Nanobody variants against an Acinetobacter sulfur carrier

The target is the sulfur carrier subunit of molybdopterin synthase from Acinetobacter.

Target sequence: MSAVQVTIEGYGAIQRQLPSKLILDYPSEVLVSDVLAKIVNQYPEVQKALDRCACAIGEDIIARQTILKTDCTLVLLSPVAGG

Starting nanobody: EVQLVESGGGVVQPGGSLRLSCAASGFTLSDYFLYWYRQAAGIERELIASISGDGRVFYVDSVKGRFTISRDNSENTMYLQMNSLRAEDTGLYYCARSKGKDGWGPNLDDDDYDYWGQGTLVTVSS

Predicted starting complex, target first:
């Protein structure tokens, strides 16, 4: 049983570029930024959207330096581009 | 034509409340991810809250517990209820729509454009 299972839930453009069921297993706690890097490694076409996305757990928009310590759903919000 | 029009800004004392409105036309609010941003002088716009097409809400830590995002689909209007206002909440508040539709089905929408309102000014001062 993995220490942290991260379910990825994308919205907007990100949703269309990722599989509908994306679950990543980690043997220990993991940074949000490392999760995003793994997603880009598996799906390079999503890099531009992920570079600009906001991340959330539950109702909380969180920083990429946040450490995920328990099983969670990481929500990837496709923010409106600046300007 | 897609339009977003913010209103409800004003001058308020610290600890006060304001309710901002974002009236939308040219699209159905519940089809899109919607956002509130704010911009203080000399700073880039920052995301503060968002609501998904199916009604899930998201907040940054600095406003959570004080601000509430909501919408009224029958009026095609999104709201931001701001309570316990602080001086650092002063700024120009914008609503915005995602490029593409939130969620379901094939991408049938032309999402080459971002849509923003003109902003409504909130000043928190004693």
């Amino acid at each position: 049983m993995s220490a942290v299972q991260v379910t990825i839930e994308g919205y907007g453009a990100i949703q269309r570029q990722l599989p509908s069921k994306l679950i990543l297993d980690y043997p220990s706690e993991v940074l949000v930024s490392d999760v995003l890097a793994k997603i880009v490694n598996q799906y390079p076409e999503v890099q531009k959207a992920l570079d600009r996305c906001a991340c959330a757990i539950g109702e909380d928009i969180i920083a990429r330096q946040t450490i995920l310590k328990t099983d969670c759903t990481l929500v990837l919000l496709s923010p409106v581009a600046g300007g | 034509e897609v339009q977003l029009v913010e209103s409800g800004g004003g001058v308020v004392q610290p600890g006060g409340s304001l309710r901002l409105s974002c009236a939308a036309s040219g699209f159905t609010l519940s089809d899109y991810f919607l956002y509130w941003y704010r911009q203080a002088a000399g700073i880039e716009r920052e995301l503060i809250a968002s609501i998904s097409g199916d009604g899930r809400v998201f907040y940054v830590d600095s406003v959570k517990g004080r601000f509430t995002i909501s919408r009224d689909n029958s009026e095609n209007t999104m709201y931001l209820q701001m309570n316990s206002l602080r001086a650092e909440d002063t700024g120009l508040y914008y609503c915005a729509r995602s490029k593409g539709k939130d969620g379901w089905g094939p991408n049938l929408d032309d999402d080459d454009y971002d849509y923003w309102g003109q902003g409504t000014l909130v000043t928190v001062s004693s």

The site on the target includes strand residues Tyr11, Ala56, Val75 and Leu77, helical Arg16, and loop stretches Gly58 to Ile61 and Ser78 to Ala81. All structures and outcomes here are computed predictions, with no assay behind them.

Each variant is made from and compared with the template, the best design so far. Swaps are always in the nanobody, which is numbered sequentially rather than by an antibody scheme.

1. Problem: Would swapping Asn107 to Trp and Asp114 to Ile give a better binder? Solution: No, a worse one is predicted. In the template's CDR3, Asn107 rests against target Arg16, while Asp114 meets target Val80 and Ala81 and hydrogen-bonds to the latter's backbone. The variant cannot be placed reliably, and neither swap can be blamed alone.

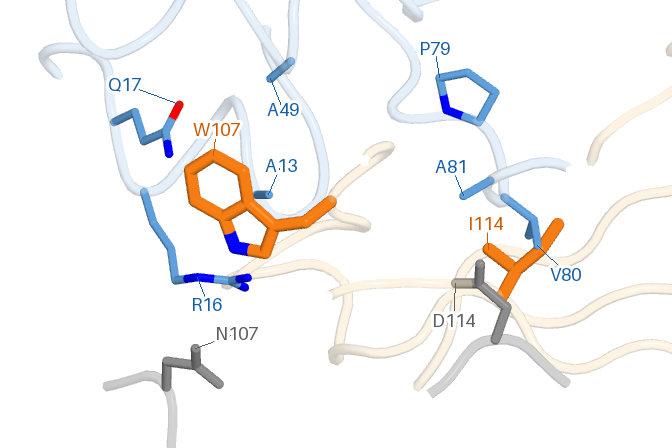
Asn107 to Trp and Asp114 to Ile overlaid on the template's pose, with old side chains gray, new ones orange, and target residues, including Arg16, Val80 and Ala81, blue. Only one of the repeated predictions is pictured each time, with dashes for its possible hydrogen bonds; the text goes by what most predictions agree on, which may be fewer bonds.

2. Problem: Assume Phe58 to Ala is introduced. Is binding predicted to drop? Solution: Yes, it is predicted to drop sharply. This CDR2 ring lies against target Ala56, Ile61, Val75 and Leu77. Alanine probably cannot cover that hydrophobic patch, and no dependable complex emerges.

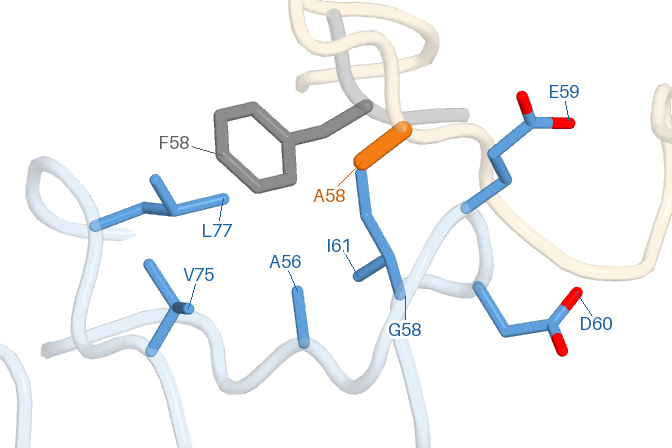
Phe58 to Ala beside target Ala56, Ile61, Val75 and Leu77.

3. Problem: Is Phe58 to Leu likely to hurt the interaction? Solution: Yes, it is expected to hurt badly. Leucine is still hydrophobic, yet the binding mode becomes uncertain, suggesting that the patch needs the ring's size or flat shape.

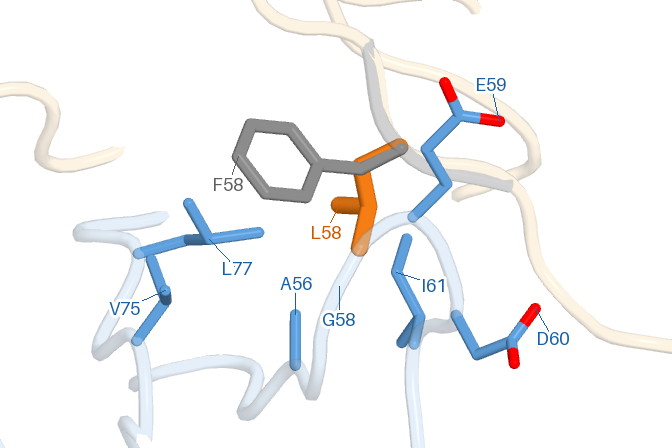
Phe58 to Leu overlaid on the template's pose, beside target Ala56, Ile61, Val75 and Leu77.

4. Problem: Would Val57 to Trp improve on the template? Solution: No, it gives a far worse predicted binder. Val57 in CDR2 leans on target Glu59. Tryptophan may be too bulky here, and the variant finds no convincing fit.

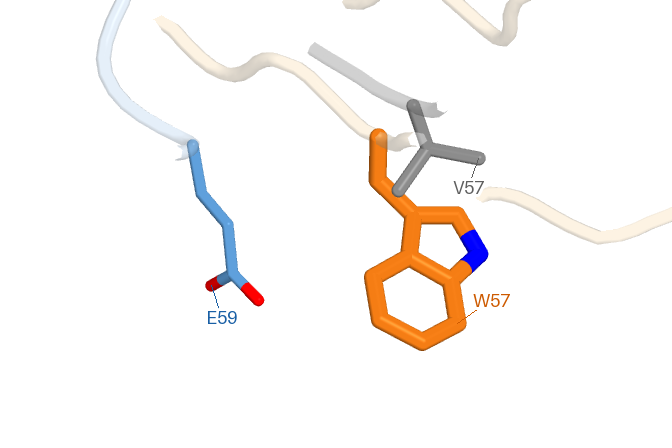
Val57 to Trp beside target Glu59.

5. Problem: Assume Asp102 to Trp and Trp104 to Ser are introduced. Does predicted binding drop? Solution: No, it is predicted to stay about level, so the template stands. In CDR3, Trp102 contacts target Tyr11 as aspartate does. Position 104 trades a faint touch on target Gln15 for a hydrogen bond from its own backbone.

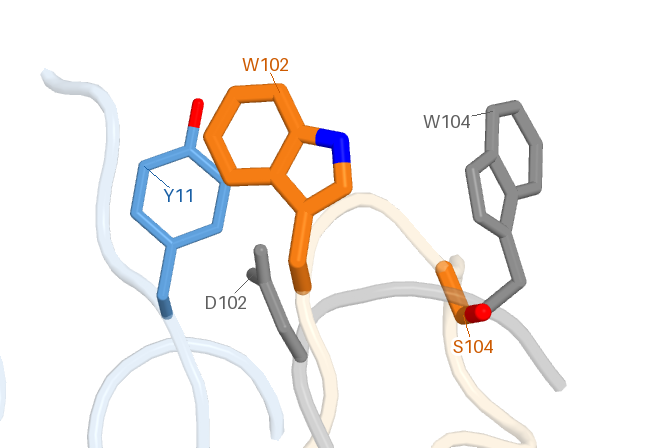
Asp102 to Trp and Trp104 to Ser, with target Tyr11.

6. Problem: Are Tyr59 to Asp and Asp102 to Glu likely to hurt? Solution: Yes, predicted binding suffers greatly, with no reliable placement. Tyr59 in CDR2 pairs its backbone with those of target Glu59 and Ile61, while Asp102 meets target Tyr11. The acidic target loop may repel Asp59, though that swap is not tested alone.

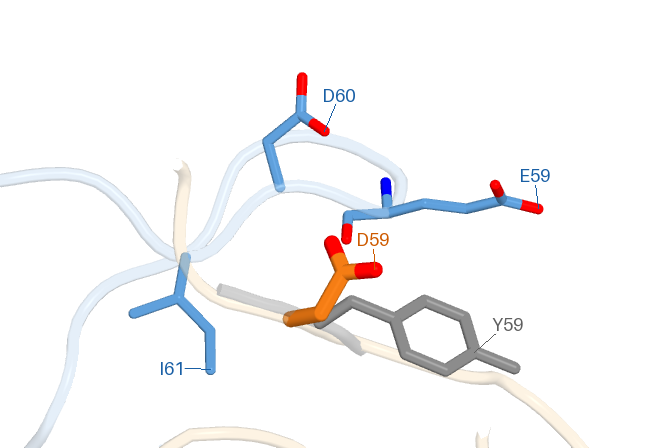
Tyr59 to Asp beside target Glu59, Asp60 and Ile61.

7. Problem: Would Asp102 to Leu with Gly103 to Thr make a better binder? Solution: No, a far worse one is predicted, and its position is unresolved. In the template, Asp102 touches target Tyr11 and the Gly103 backbone hydrogen-bonds to target Gln15. Glycine may permit a loop shape that threonine resists, but leucine could also contribute.

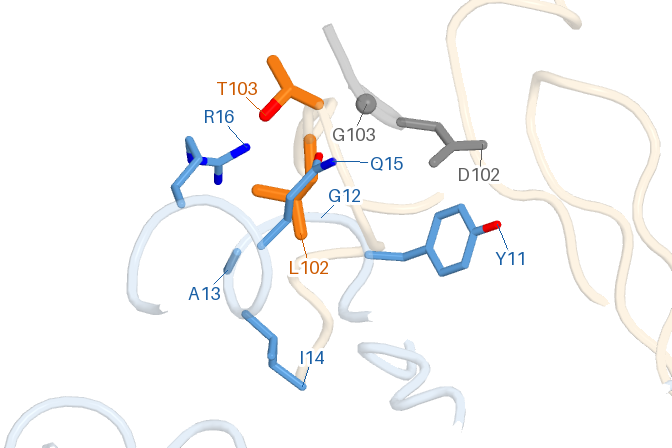
Asp102 to Leu and Gly103 to Thr overlaid on the template's pose, near target Tyr11 through Arg16.

8. Problem: Suppose Arg97 to Phe and Asp114 to Ala are made. Is binding predicted to fall? Solution: No, it is predicted to rise, and both swaps enter the template. CDR3 position 97 only grazes target Val80 either way. Ala114 loses aspartate's hydrogen bond and merely brushes target Val80 and Ala81, so the contacts do not explain the gain.

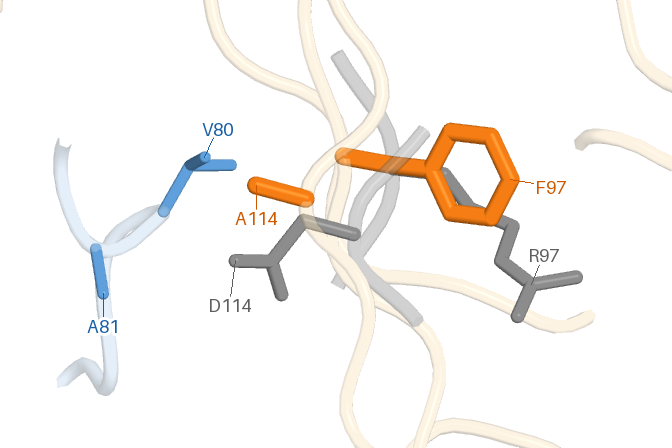
Arg97 to Phe and Asp114 to Ala beside target Val80 and Ala81.

9. Problem: Is Phe33 to Asn likely to harm the interaction? Solution: Yes, severe harm is predicted. Phe33 in CDR1 sits against target Tyr11 and Leu77. A small polar amide presumably suits these largely nonpolar partners poorly, and no trustworthy complex results.

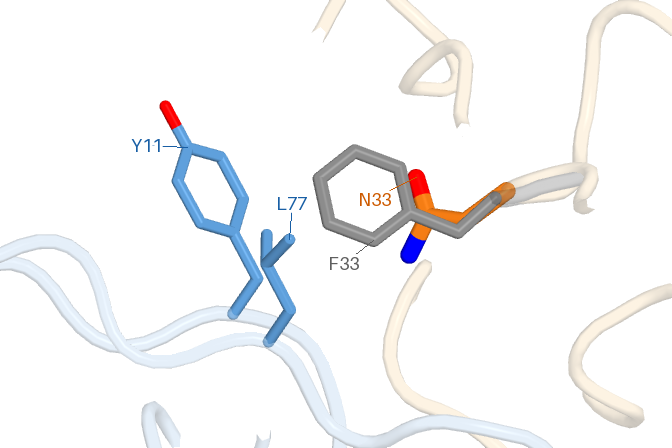
Phe33 to Asn overlaid on the template's pose, beside target Tyr11 and Leu77.

10. Problem: Would Tyr35 to Gly with Val57 to Ala give a better binder? Solution: No, a much worse one is predicted. Tyr35 in CDR1 hydrogen-bonds to the target's Ser78 backbone and lies against its Pro79 and Val80. Glycine keeps none of this, Ala57 only skims target Glu59, and the nanobody shifts. Either loss may contribute.

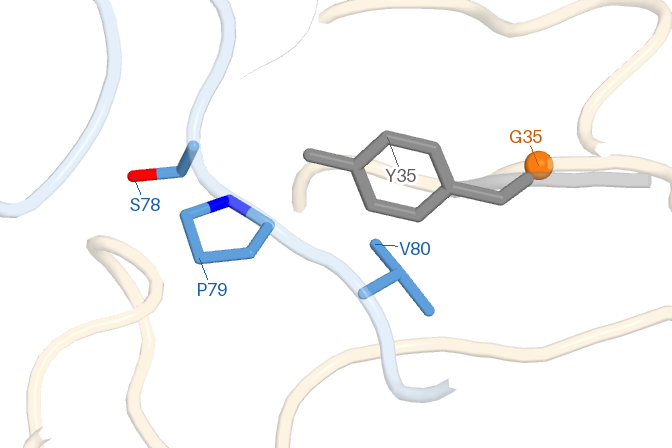
Tyr35 to Gly beside target Ser78, Pro79 and Val80.

11. Problem: Assume Val57 to Tyr and Asp102 to Glu are introduced. Does predicted binding drop? Solution: Yes, a drop is predicted. Tyr57 keeps the contact with target Glu59 and adds a hydrogen bond, while nanobody Trp116 gains target Gly83. However, Glu102 loses the backbone hydrogen bond that Asp102 makes to target Ala13 in this template, which may outweigh those additions.

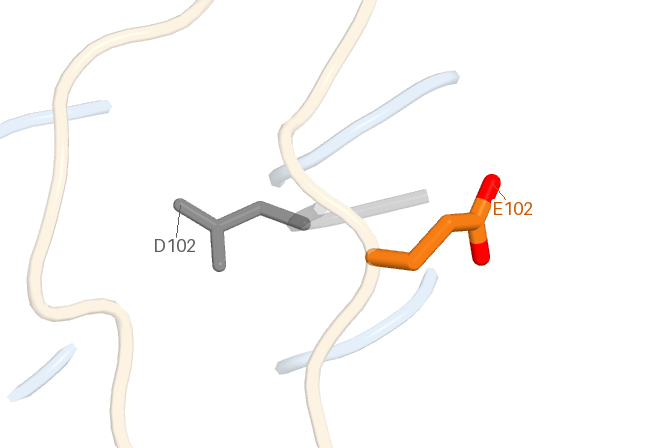
Asp102 to Glu, with the template overlaid on the new pose and no target residue close enough to draw.

12. Problem: Are Phe58 to Ala and Lys101 to Tyr likely to hurt? Solution: Yes, a large loss is predicted, with no dependable binding mode. Lys101 in CDR3 scarcely reaches target Arg16, and tyrosine there evidently cannot make up for removing the Phe58 ring from the hydrophobic patch.

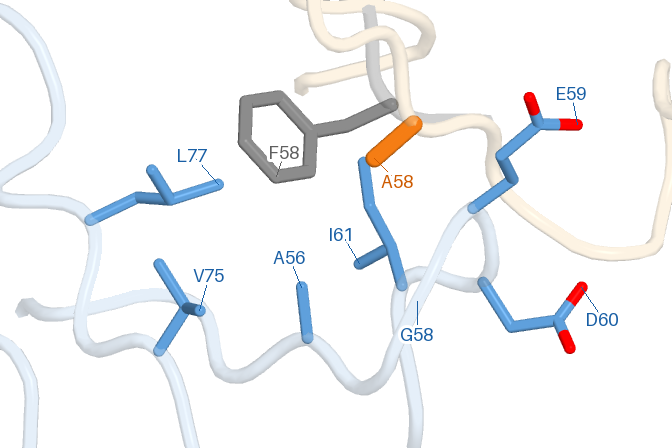
Phe58 to Ala with target Ala56, Ile61, Val75 and Leu77.

13. Problem: Would Val57 to Gln with Trp104 to Phe improve the binder? Solution: No, a roughly equivalent one is predicted, and the template stays. The nanobody shifts, position 57 loosens against target Glu59, and position 104 loses its current contact with target Pro79. Neither close contact appears essential.

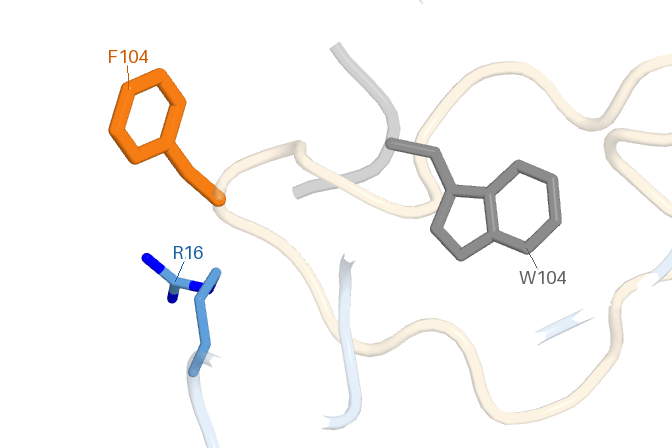
Trp104 to Phe near target Arg16, with the template overlaid on the new pose.

14. Problem: Suppose Tyr35 to Met is made. Is binding predicted to weaken? Solution: Yes, it is predicted to weaken. Methionine lacks tyrosine's hydroxyl and ring, and retains neither the hydrogen bond to target Ser78 nor the packing against target Pro79 and Val80. The nanobody moves and its Ser52 meets target Tyr11, apparently without compensating.

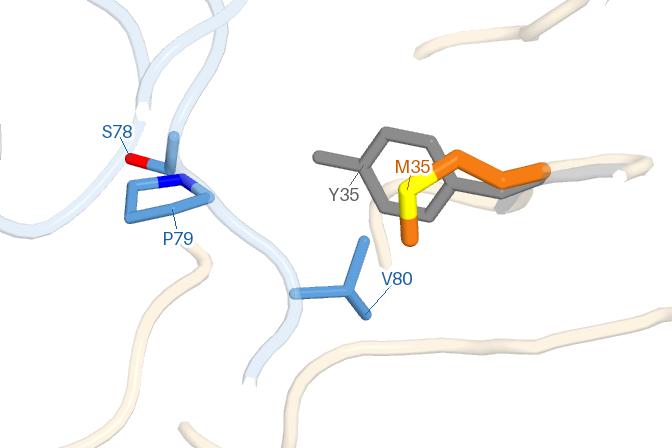
Tyr35 to Met beside target Ser78, Pro79 and Val80.

15. Problem: Is Phe33 to Leu likely to hurt the interaction? Solution: No, it is predicted to help, and it joins the template. Leucine keeps the contacts with target Tyr11 and Leu77. The nanobody resettles, bringing its Ser52 against target Tyr11 and its Ala114 against target Ala81. A smaller side chain that remains hydrophobic may allow closer seating.

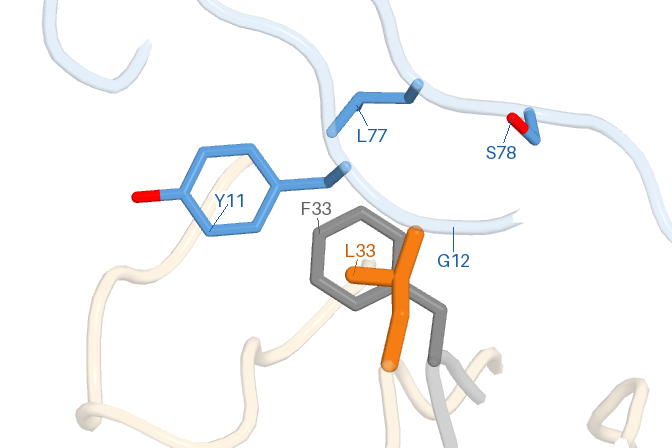
Phe33 to Leu beside target Tyr11 and Leu77.

16. Problem: Would Gly100 to Gln with Asn107 to Gln give a better binder? Solution: Yes, a better one is predicted, and it becomes the template. In CDR3, Gln100 reaches target Arg16 where glycine has no lasting contact, while position 107 gives up faint touches on target Arg16 and Gln17. The new contact may help, but the swaps are not separated.

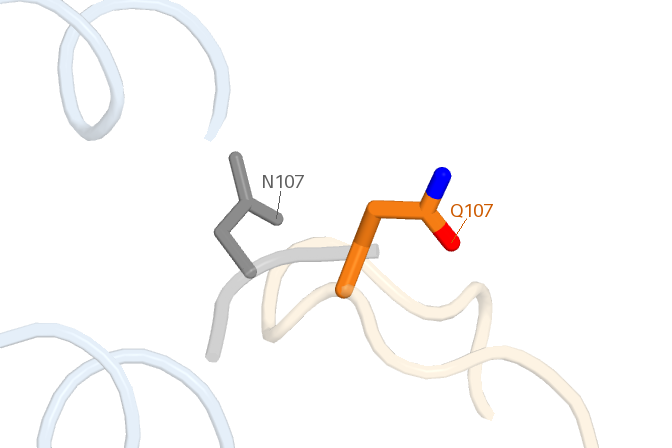
Asn107 to Gln, with the template overlaid on the new pose and no target residue close enough to draw.

17. Problem: Assume Ala114 to Arg is introduced. Does predicted binding drop? Solution: Yes, it is predicted to drop. Arginine loses alanine's contact with target Ala81. Nanobody Ser98 also loses its hydrogen bond to that residue's backbone, and target Arg16 parts from nanobody Gln100 and Asp112. The long, charged side chain probably disturbs CDR3 more widely.

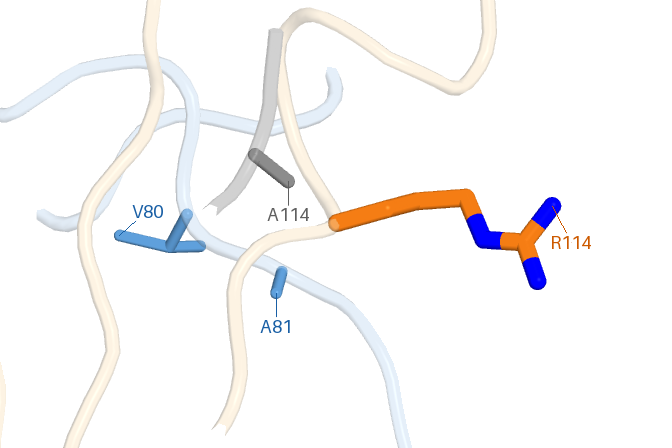
Ala114 to Arg beside target Val80 and Ala81.

The best design is variant 16, carrying Phe33 to Leu, Arg97 to Phe, Gly100 to Gln, Asn107 to Gln and Asp114 to Ala. It is predicted to bind far better than the start, with a confidently modelled interface.

Final nanobody: EVQLVESGGGVVQPGGSLRLSCAASGFTLSDYLLYWYRQAAGIERELIASISGDGRVFYVDSVKGRFTISRDNSENTMYLQMNSLRAEDTGLYYCAFSKQKDGWGPQLDDDDYAYWGQGTLVTVSS

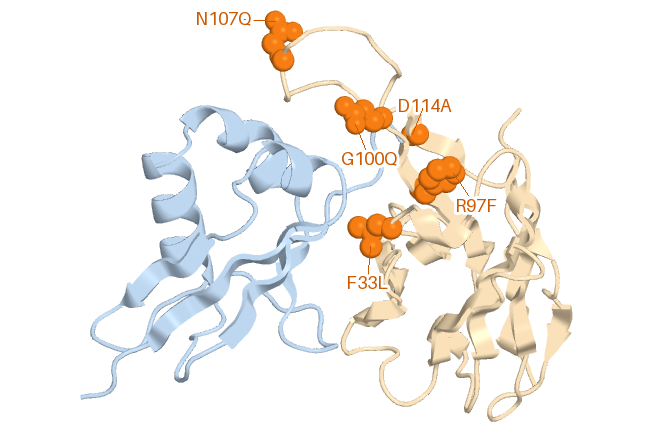
The final complex, with the target pale blue, the nanobody pale orange and side chains that differ from the start as orange spheres.

The predictions favor a binder with Phe58 on the hydrophobic patch around target Ile61, Leu33 against target Tyr11 and Leu77, and Tyr35 offering a ring and a hydrogen bond to the target's Ser78 to Val80 stretch. Around these, the favored design pairs its Tyr59 backbone with target Glu59 and Ile61, and its Arg56, Lys64 and Asp112 form salt bridges with target Glu9, Asp60 and Arg16, respectively. In CDR3, it places a small Ala114 by target Ala81 and Gln100 on target Arg16, though each arrives with a partner swap.

The predictions argue against shrinking binder Phe58, putting a small polar residue at 33, stripping the ring and hydroxyl from 35, or placing tryptophan at 57 or arginine at 114. Aspartate at 59, glutamate at 102 and threonine at 103 also look unfavorable, on the weaker evidence of paired swaps.